Biochemist: The target is nitrilase/cyanide hydratase and apolipoprotein N-acyltransferase, possibly just one domain of it: MKQSERVEQLLNLIQENPGLRICPMVDSEVVADDCYGWWVASWGEAKVEEIWNDDERVYIRSEDEDGLIEVLFDNDDDLTEEEAEKIVSSYEWEKVIAVRIHP

The starting binder is a nanobody, numbered sequentially along its chain: DVQLVESGGGLVQAGGSLRLSCAASGFLEYVILMYWGRQAPGKGREWVSGIIVRNGTTYYASSVKGRFTISRDNAKNTLYLQMNNLKPEDTALYYCATFKPIAKNSPVVHRYWGQGTQVTVSS

A model of the two together, with the target as the first chain:
């Protein structure tokens, strides 16, 4: 998909979701080392996502929910799946327009 | 540590009402979810109703929706369950529980339980 189509996708999402923060999500492969102040990258897909920051990393709910549930089971042998889902749902998820940025 | 004490259980006829209370004390910082569960004799634990502390969002099991109402008094750190139109299948030990992360915004969460209060609904 051409970059112009990616930007048009983002514009449509902004029009559909005018109150959401635009969150650039930079692939770690964009930043090869610390020799440059800025890195040039490519526009990727834009999508509405829920994100949460635990002060160490950012979680994307659509991608990380199962991993977060597994962390809970590692810490509580008696936890049910329903309980784990309710706990993860209680985190401070922020709904954003996530824009992927690739090398 | 968190301590939870339930009260308000008892014997009631079908169609009746009860109000359960759960007084929470101890280190209540960062508590994210408070809820009621129940366990009938010979059955596993069942999630009944919960409330998310930060925004007050409530959840109900389908079996109790429309009959039970959860609420919380923030000033007293007390969780309530108003149970209306009780049925014999509601008979169980009702307990409150809370989930508290080990630090603000941590995915590592500890669960704390009350002792429970018995609810018995006669037909």
């Amino acid at each position: 998909m051409k970059q112009s189509e990616r930007v048009e996708q983002l514009l449509n999402l902004i029009q559909e979701n005018p109150g959401l923060r635009i969150c650039p999500m930079v692939d770690s492969e964009v930043v090869a080392d610390d020799c440059y102040g800025w890195w040039v990258a490519s526009w990727g897909e834009a999508k509405v996502e829920e994100i949460w920051n635990d002060d160490e990393r950012v979680y994307i709910r659509s991608e990380d929910e199962d991993g977060l549930i597994e962390v809970l089971f590692d810490n509580d042998d008696d936890l049910t799946e329903e309980e784990a889902e309710k706990i993860v749902s209680s985190y401070e998820w922020e709904k954003v327009i996530a824009v992927r940025i690739h090398p | 540590d968190v301590q939870l004490v339930e009260s308000g259980g008892g014997l009631v006829q079908a169609g009746g009402s009860l109000r359960l209370s759960c007084a929470a004390s101890g280190f209540l910082e960062y508590v994210i979810l408070m809820y009621w569960g129940r366990q009938a004799p010979g059955k596993g634990r069942e999630w009944v109703s919960g409330i998310i502390v930060r925004n007050g969002t409530t959840y109900y099991a389908s079996s109790v929706k429309g009959r039970f109402t959860i609420s919380r008094d923030n000033a007293k750190n007390t969780l309530y369950l108003q149970m209306n139109n009780l049925k014999p299948e509601d008979t169980a030990l009702y307990y409150c529980a809370t989930f508290k992360p080990i630090a603000k915004n941590s995915p590592v969460v500890h669960r704390y339980w009350g002792q429970g209060t018995q609810v018995t609904v006669s037909s």

Structural biologist: All structures and binding effects here are model predictions, so experiments might show something different.

Biochemist: The starting design has no reliable pose, so its CDR3 residue V108 has no assignable contacts. Would V108L impair recognition of the target?

Structural biologist: No, predicted recognition improves, and this becomes the working design. L108 rests against target N75, which suggests that the extra carbon helps it reach the helix.

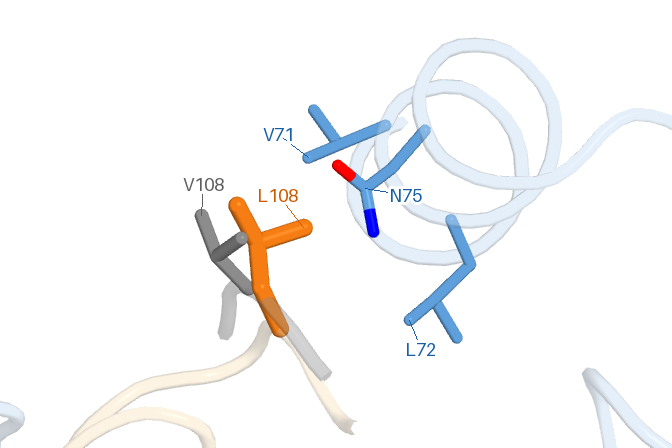
V108L, with the old side chain in gray, the new one in orange and target V71, L72 and N75 in blue. Only one of the repeated predictions is pictured each time, with dashes for its possible hydrogen bonds; the text goes by what most predictions agree on, which may be fewer bonds.

Biochemist: I102, also in CDR3, makes no consistent contact. Is I102P an improvement?

Structural biologist: No, it is a large predicted regression, with no dependable pose. Proline restricts the backbone and removes its amide hydrogen, so it may distort the loop.

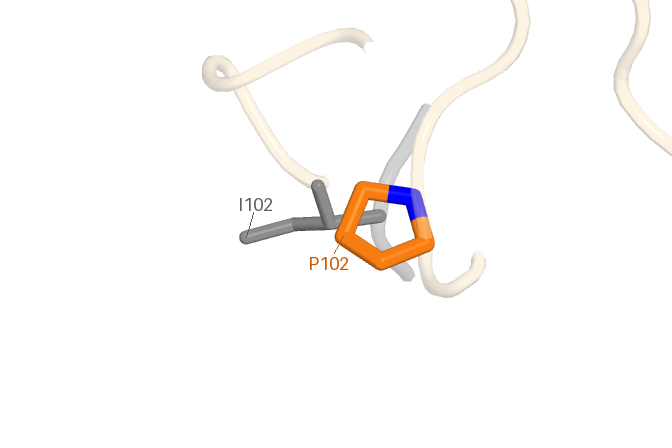
I102P overlaid on the earlier pose, with no target residue close enough to draw.

Biochemist: Binder R111 forms salt bridges with target D76 and E83. Does R111E raise, lower or preserve binding?

Structural biologist: It lowers predicted binding. Glutamate puts a negative charge beside those same carboxylates, probably turning attraction into repulsion. Elsewhere, binder I32 gains contact with target Y91, but binder N105 loses hydrogen bonds to target W52 and N53.

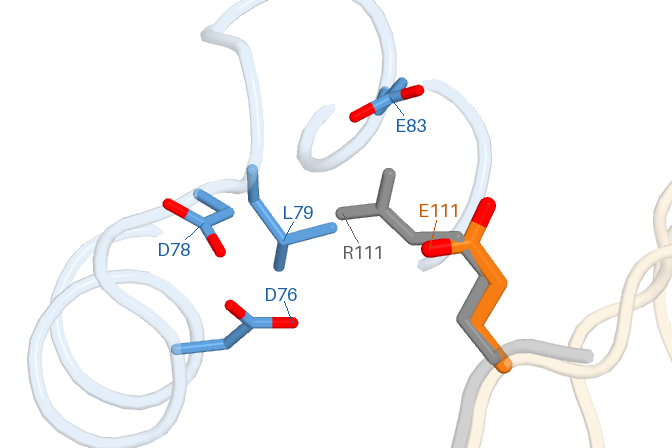
R111E beside target D76, D78, L79 and E83.

Biochemist: Binder L33 and Y59 lie against target K86, and binder F99 against target L79, E83 and I87. Would L33R, Y59K and F99Y together impair recognition?

Structural biologist: Yes, severely in the prediction, and no clear pose emerges. Two new positive charges near target K86 could be repelled, though their effects can't be separated from that of the added hydroxyl.

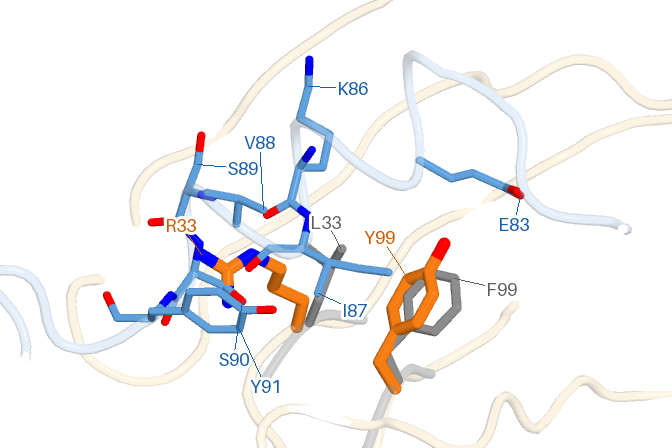
L33R and F99Y overlaid on the earlier pose, near target E83, K86 and I87.

Biochemist: In CDR2, I52 touches target S89 and S90. Does I52H improve binding?

Structural biologist: No, computed binding is far worse, and the binder's placement becomes uncertain. A flat, polar imidazole may fit poorly where a branched aliphatic side chain meets the helix.

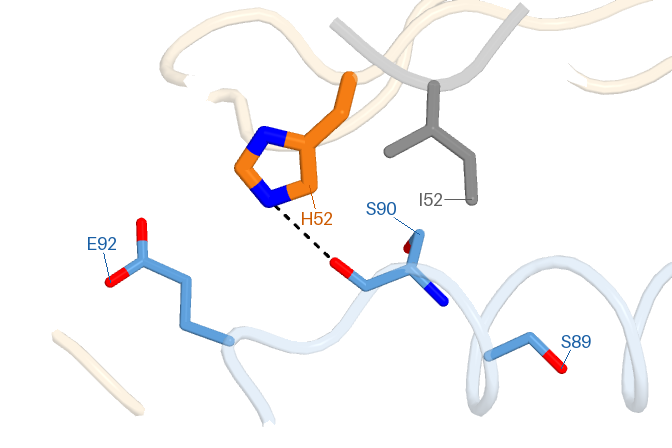
I52H beside target S89, S90 and E92.

Biochemist: Back at binder L108, which contacts target N75, does L108M raise, lower or preserve binding?

Structural biologist: It lowers predicted binding and leaves no trustworthy pose. Since both valine and methionine trail leucine, the position may need its particular combination of reach and branching.

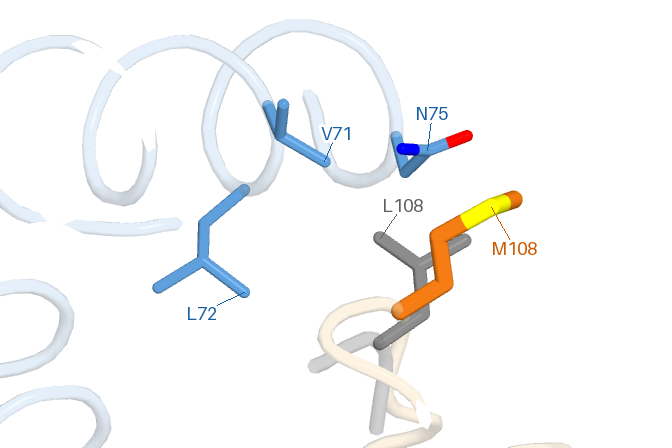
L108M beside target V71, L72 and N75.

Biochemist: The binder's Y59 leans on target K86. Would Y59R alone impair recognition?

Structural biologist: Yes, modelled recognition is greatly impaired, with no settled pose. An aromatic ring can lie along a lysine's hydrocarbon stem, whereas arginine brings a like charge. That explanation would also fit the earlier variant containing Y59K.

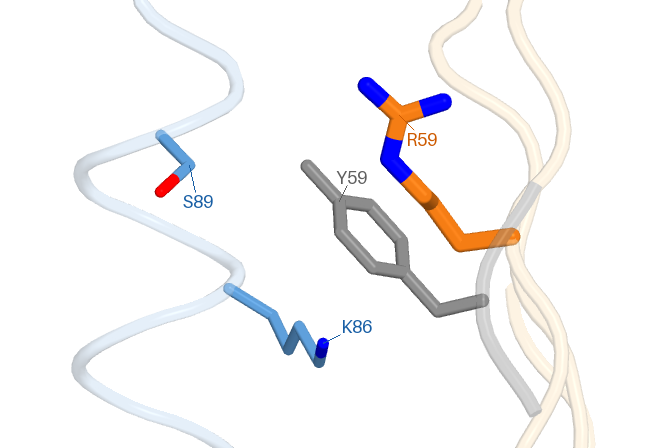
Binder Y59R beside target K86 and S89.

Biochemist: I32 in CDR1 touches target S90, while P101 in CDR3 has no stable contact. Is I32S with P101L an improvement?

Structural biologist: Yes, a predicted improvement, and both mutations enter the working design. S32 hydrogen-bonds to target S90, and L101 settles against target Y91. Binder Y35, W47 and N105 lose contacts with target E83, E82 and W52, respectively. Covering the tyrosine may outweigh those losses, but either mutation could be responsible.

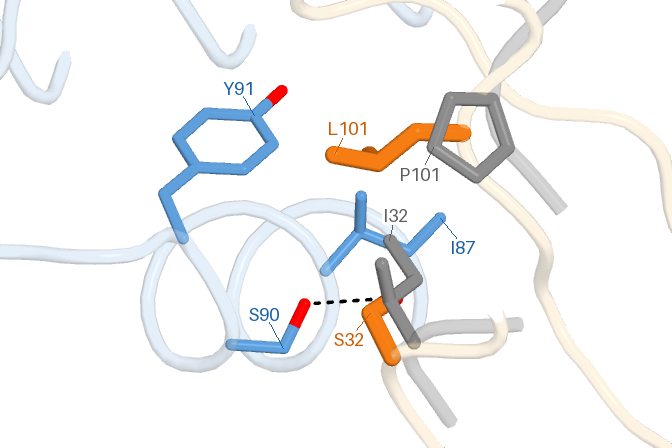
I32S and P101L beside target I87, S90 and Y91.

Biochemist: Binder L33 meets target K86, and binder S106 grazes target W52. Does L33K with S106P raise, lower or preserve binding?

Structural biologist: It lowers predicted binding sharply, and no convincing pose remains. Lysine may be repelled by target K86, proline may bend CDR3 unfavorably, or both.

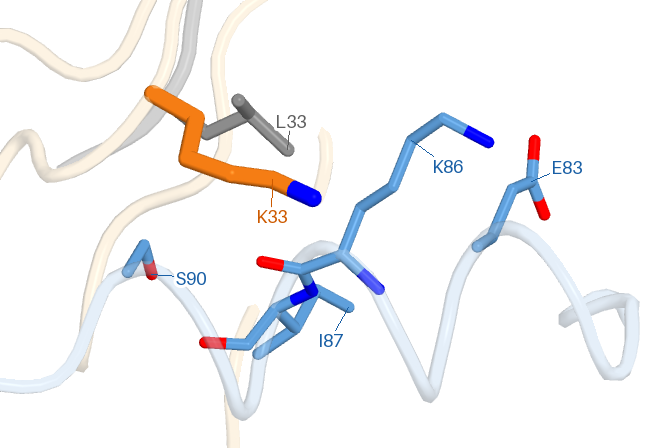
L33K overlaid on the earlier pose, near target E83, K86, I87 and S90.

Biochemist: In CDR3, F99 contacts target L79, E83 and I87, and V109 shares that isoleucine. Binder P107 nestles against target W52, L68 and Y91, with a backbone hydrogen bond to the last. Would F99V, P107Y and V109L impair recognition?

Structural biologist: Yes, recognition is expected to suffer. V99 keeps only target I87, Y107 moves to target V71, and L109 to target L72. Binder L108 loses target N75, although binder L33 and Y35 pick up target I87 and E83. Giving up the proline's niche and the phenyl ring's coverage plausibly costs more than these gains return.

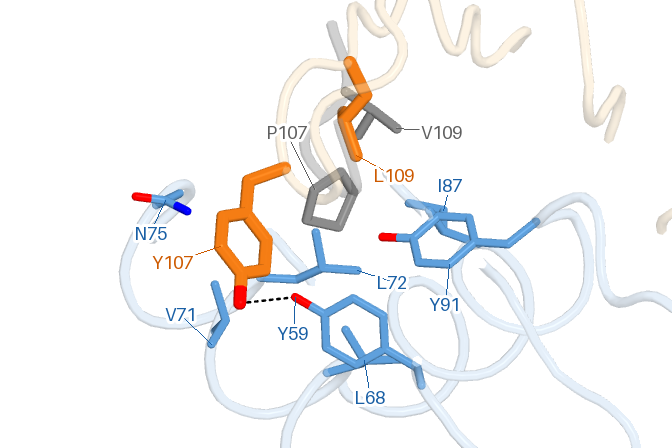
P107Y and V109L among target L68, V71, L72, I87 and Y91.

Biochemist: Binder V109 sits against target I87. Does V109W represent an improvement?

Structural biologist: No, a major predicted regression, without a well-defined pose. The indole is probably too bulky for the space that valine occupies beside the target's helices.

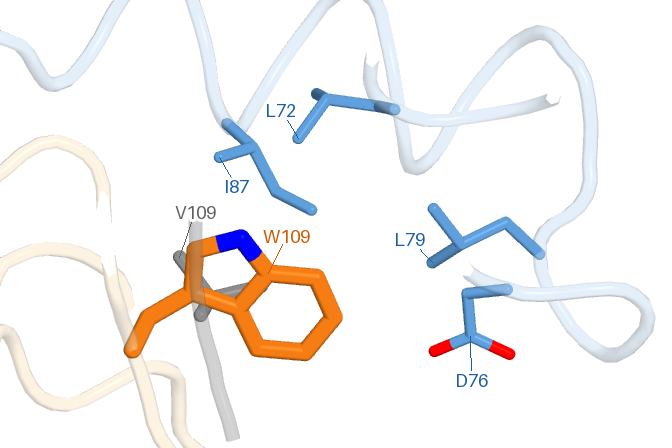
V109W beside target L72, D76, L79 and I87.

Biochemist: What about changing only binder P107, in its niche of target W52, L68 and Y91? Does P107W raise, lower or preserve binding?

Structural biologist: It lowers computed binding. The pose shifts, and W107 merely brushes target V71 and N75. Binder F99, N105 and L108 lose contacts, while L33 and Y35 gain some. As with tyrosine here, the large ring seems unable to take the place of a compact proline.

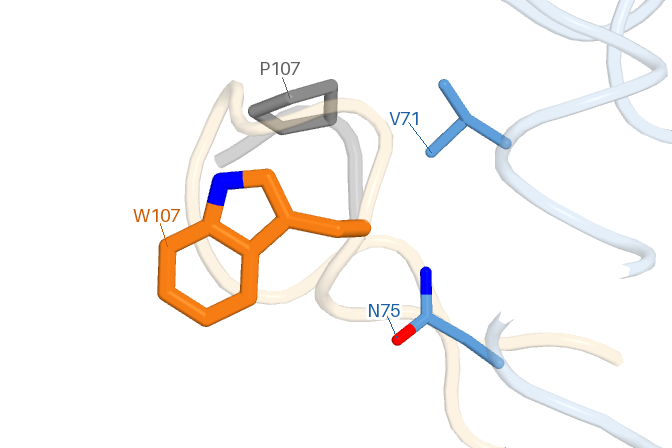
P107W near target V71 and N75, with the old binder overlaid on the new pose.

Biochemist: Binder L33 touches target K86, and binder L101 target Y91. R54 in CDR2 contacts target E92 and hydrogen-bonds to the backbone of Y91. Would L33W, R54Y and L101P impair recognition?

Structural biologist: No, predicted recognition improves, and the working design takes all three. W33 lies against target K86 and S90 and hydrogen-bonds to the lysine's backbone. Y54 keeps arginine's contacts and adds packing against target Y91, which P101 no longer holds. Binder R111 gains a salt bridge to target D76, while binder W47 and I52 lose target E83 and S89. The new aromatic surfaces may more than replace the leucine, but their contributions aren't isolated.

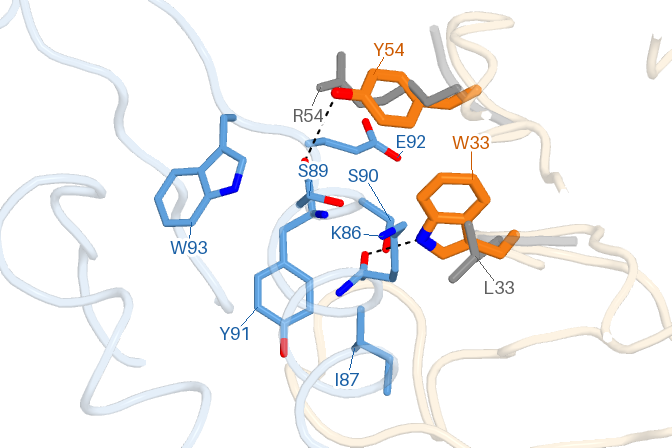
R54Y and L33W beside target K86, S90, Y91 and E92.

Biochemist: With binder W33 on target K86 and S90, and binder Y54 on target Y91 and E92, is W33L with Y54S an improvement?

Structural biologist: No, a predicted regression. L33 contacts target K86 and I87, and S54 only skims target S90 and E92, although binder I52 recovers target S89. Both hydrogen bonds to the target's backbone disappear along with the rings, which probably accounts for the decline.

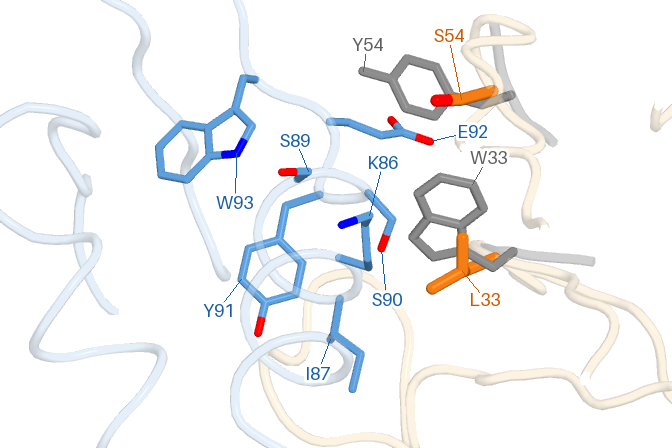
W33L and Y54S beside target K86, I87, S90, Y91 and E92.

Biochemist: Binder S32 now just grazes target S90, binder Y54 holds target Y91 and E92, and binder A103 has no lasting contact. Do S32I, Y54S and A103S raise, lower or preserve binding?

Structural biologist: They lower predicted binding greatly, leaving the pose unresolved. Y54S appears in both this setback and the previous one, so losing the ring is a reasonable suspect, though it never changes alone.

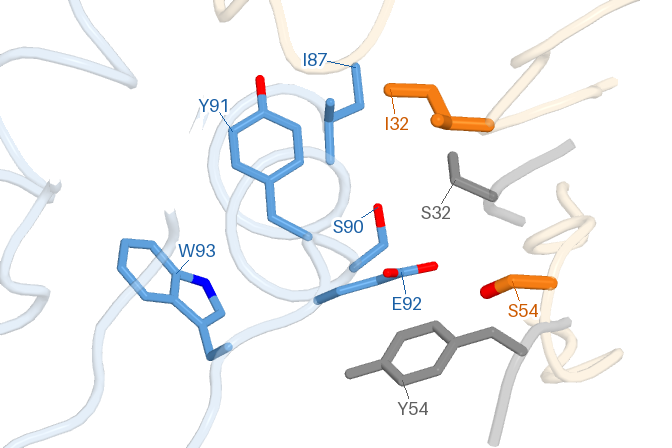
Y54S and S32I beside target I87, S90, Y91 and E92.

Biochemist: Binder W33 and Y54 hydrogen-bond to the target's backbone at K86 and Y91, while binder K100 has no regular partner. Would W33L, Y54R and K100T impair recognition?

Structural biologist: Yes, the predicted impairment is large. L33 touches target K86 and I87 without the hydrogen bond. R54 keeps its bond and its contact with target E92, but not the packing against Y91. T100 also finds no partner. These modest contact changes don't explain the size of the drop.

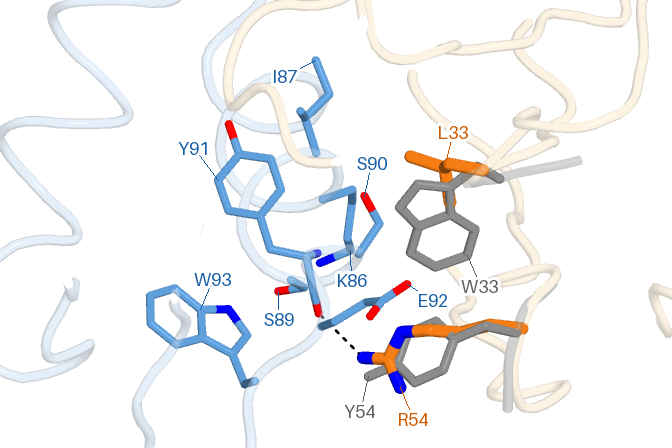
Y54R and W33L beside target K86, I87, Y91 and E92.

Biochemist: Binder S32 skims target S90, binder W33 covers target K86 and S90, and binder P101 lacks a consistent contact. Is the variant with S32I, W33L and P101L an improvement?

Structural biologist: Yes, predicted binding improves, and it becomes the working design. I32 meets target S90 and Y91, L33 retains target K86, and L101 returns to target Y91. Binder W47 gains packing and a hydrogen bond with target E83, and binder I52 regains target S89. Binder positions 33 and 54 lose their bonds to the target's backbone, and F99 and N105 shed some packing. Surrounding target Y91 with nonpolar side chains may be worth more than those bonds.

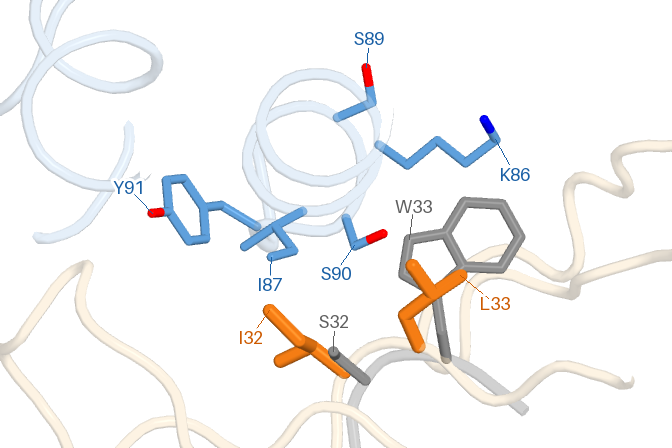
W33L and S32I beside target K86, S90 and Y91.

Biochemist: Binder L33 rests on target K86, binder I52 on target S89 and S90, and binder S106 lightly on target W52. Do L33E, I52V and S106W raise, lower or preserve binding?

Structural biologist: They lower it substantially in the prediction. E33 only brushes target K86, I87 and S90, forming no salt bridge. V52 keeps just target S90, and W106 hardly engages target W52. Binder W47 loses target E83, and binder K104 loses its salt bridge to target D55. Variants with either charge at binder position 33 fare badly, hinting that nonpolar packing matters there, although all carry other mutations.

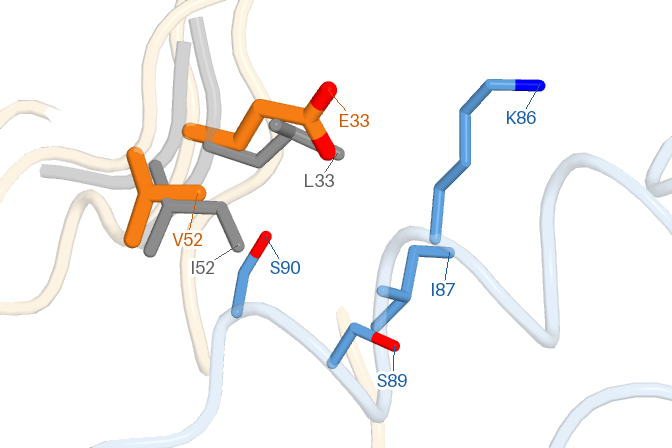
L33E and I52V beside target K86, I87, S89 and S90.

Biochemist: Binder Y54 spans target S90, Y91 and E92, binder N105 hydrogen-bonds to target N53 and E56, and binder P107 sits against target W52, L68 and Y91. Would Y54N, N105S and P107F impair recognition?

Structural biologist: Yes, modelled recognition is far worse. N54 touches only target E92, and S105 only target E56, without the hydrogen bonds. F107 keeps proline's neighbors and adds the target's Y59 and V71, but loses the backbone bond to target Y91. Binder K104 and S106 gain contacts, while binder L101 leaves target Y91 and binder W47 loses its bond to target E83. The broader packing apparently cannot offset these losses.

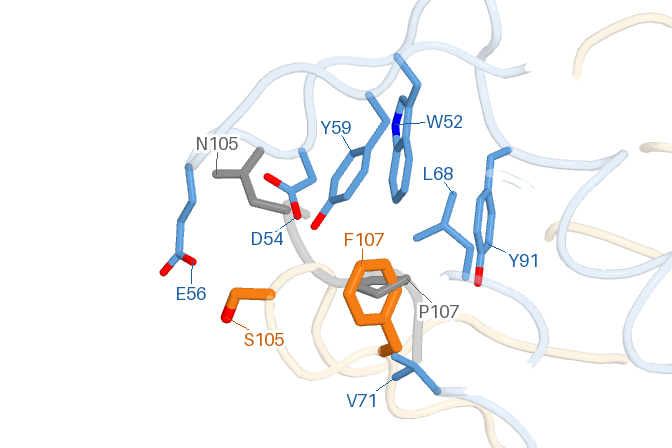
P107F and N105S among target W52, E56, Y59, L68, V71 and Y91.

Biochemist: Which design ranks highest overall?

Structural biologist: The working design that follows S32I, W33L and P101L. It differs from the start by R54Y, P101L and V108L, and has far better predicted binding and a confidently modelled interface: DVQLVESGGGLVQAGGSLRLSCAASGFLEYVILMYWGRQAPGKGREWVSGIIVYNGTTYYASSVKGRFTISRDNAKNTLYLQMNNLKPEDTALYYCATFKLIAKNSPLVHRYWGQGTQVTVSS

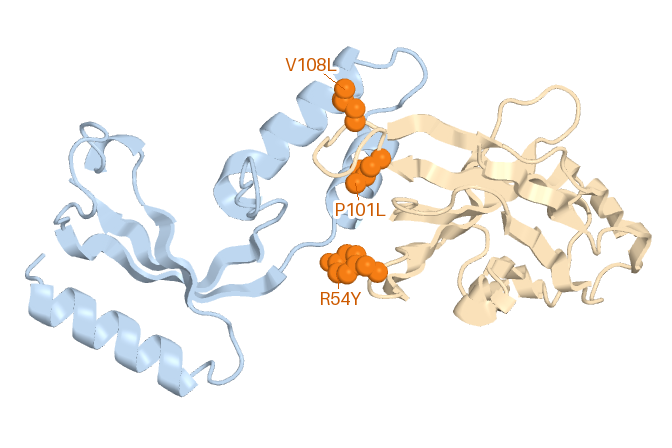
The whole complex, with the target in pale blue, the binder in pale orange and side chains that differ from the start as orange spheres.

Biochemist: So what does this target want from a binder?

Structural biologist: The predictions favor nonpolar and aromatic cover along the target from K86 to E92. Binder I32, Y54 and L101 surround target Y91, binder I52 meets target S89 and S90, and binder L33, W47 and Y59 flank target K86. Serine at 32 and tryptophan at 33 also occur in favorable combinations.

In CDR3, they favor a compact proline at 107, leucine at 108, a small valine at 109 and probably phenylalanine at 99. Polar contacts complete the interface: binder K104 and R111 pair with target D55 and E83, and binder N105 hydrogen-bonds to target N53 and E56.

On the binder, they argue against negative charge at 111, positive charge at 59, histidine at 52, proline at 102 and bulky rings at 107 or 109. Less certainly, because the evidence comes from combined mutations, they also disfavor any charge at 33 and small polar side chains at 54.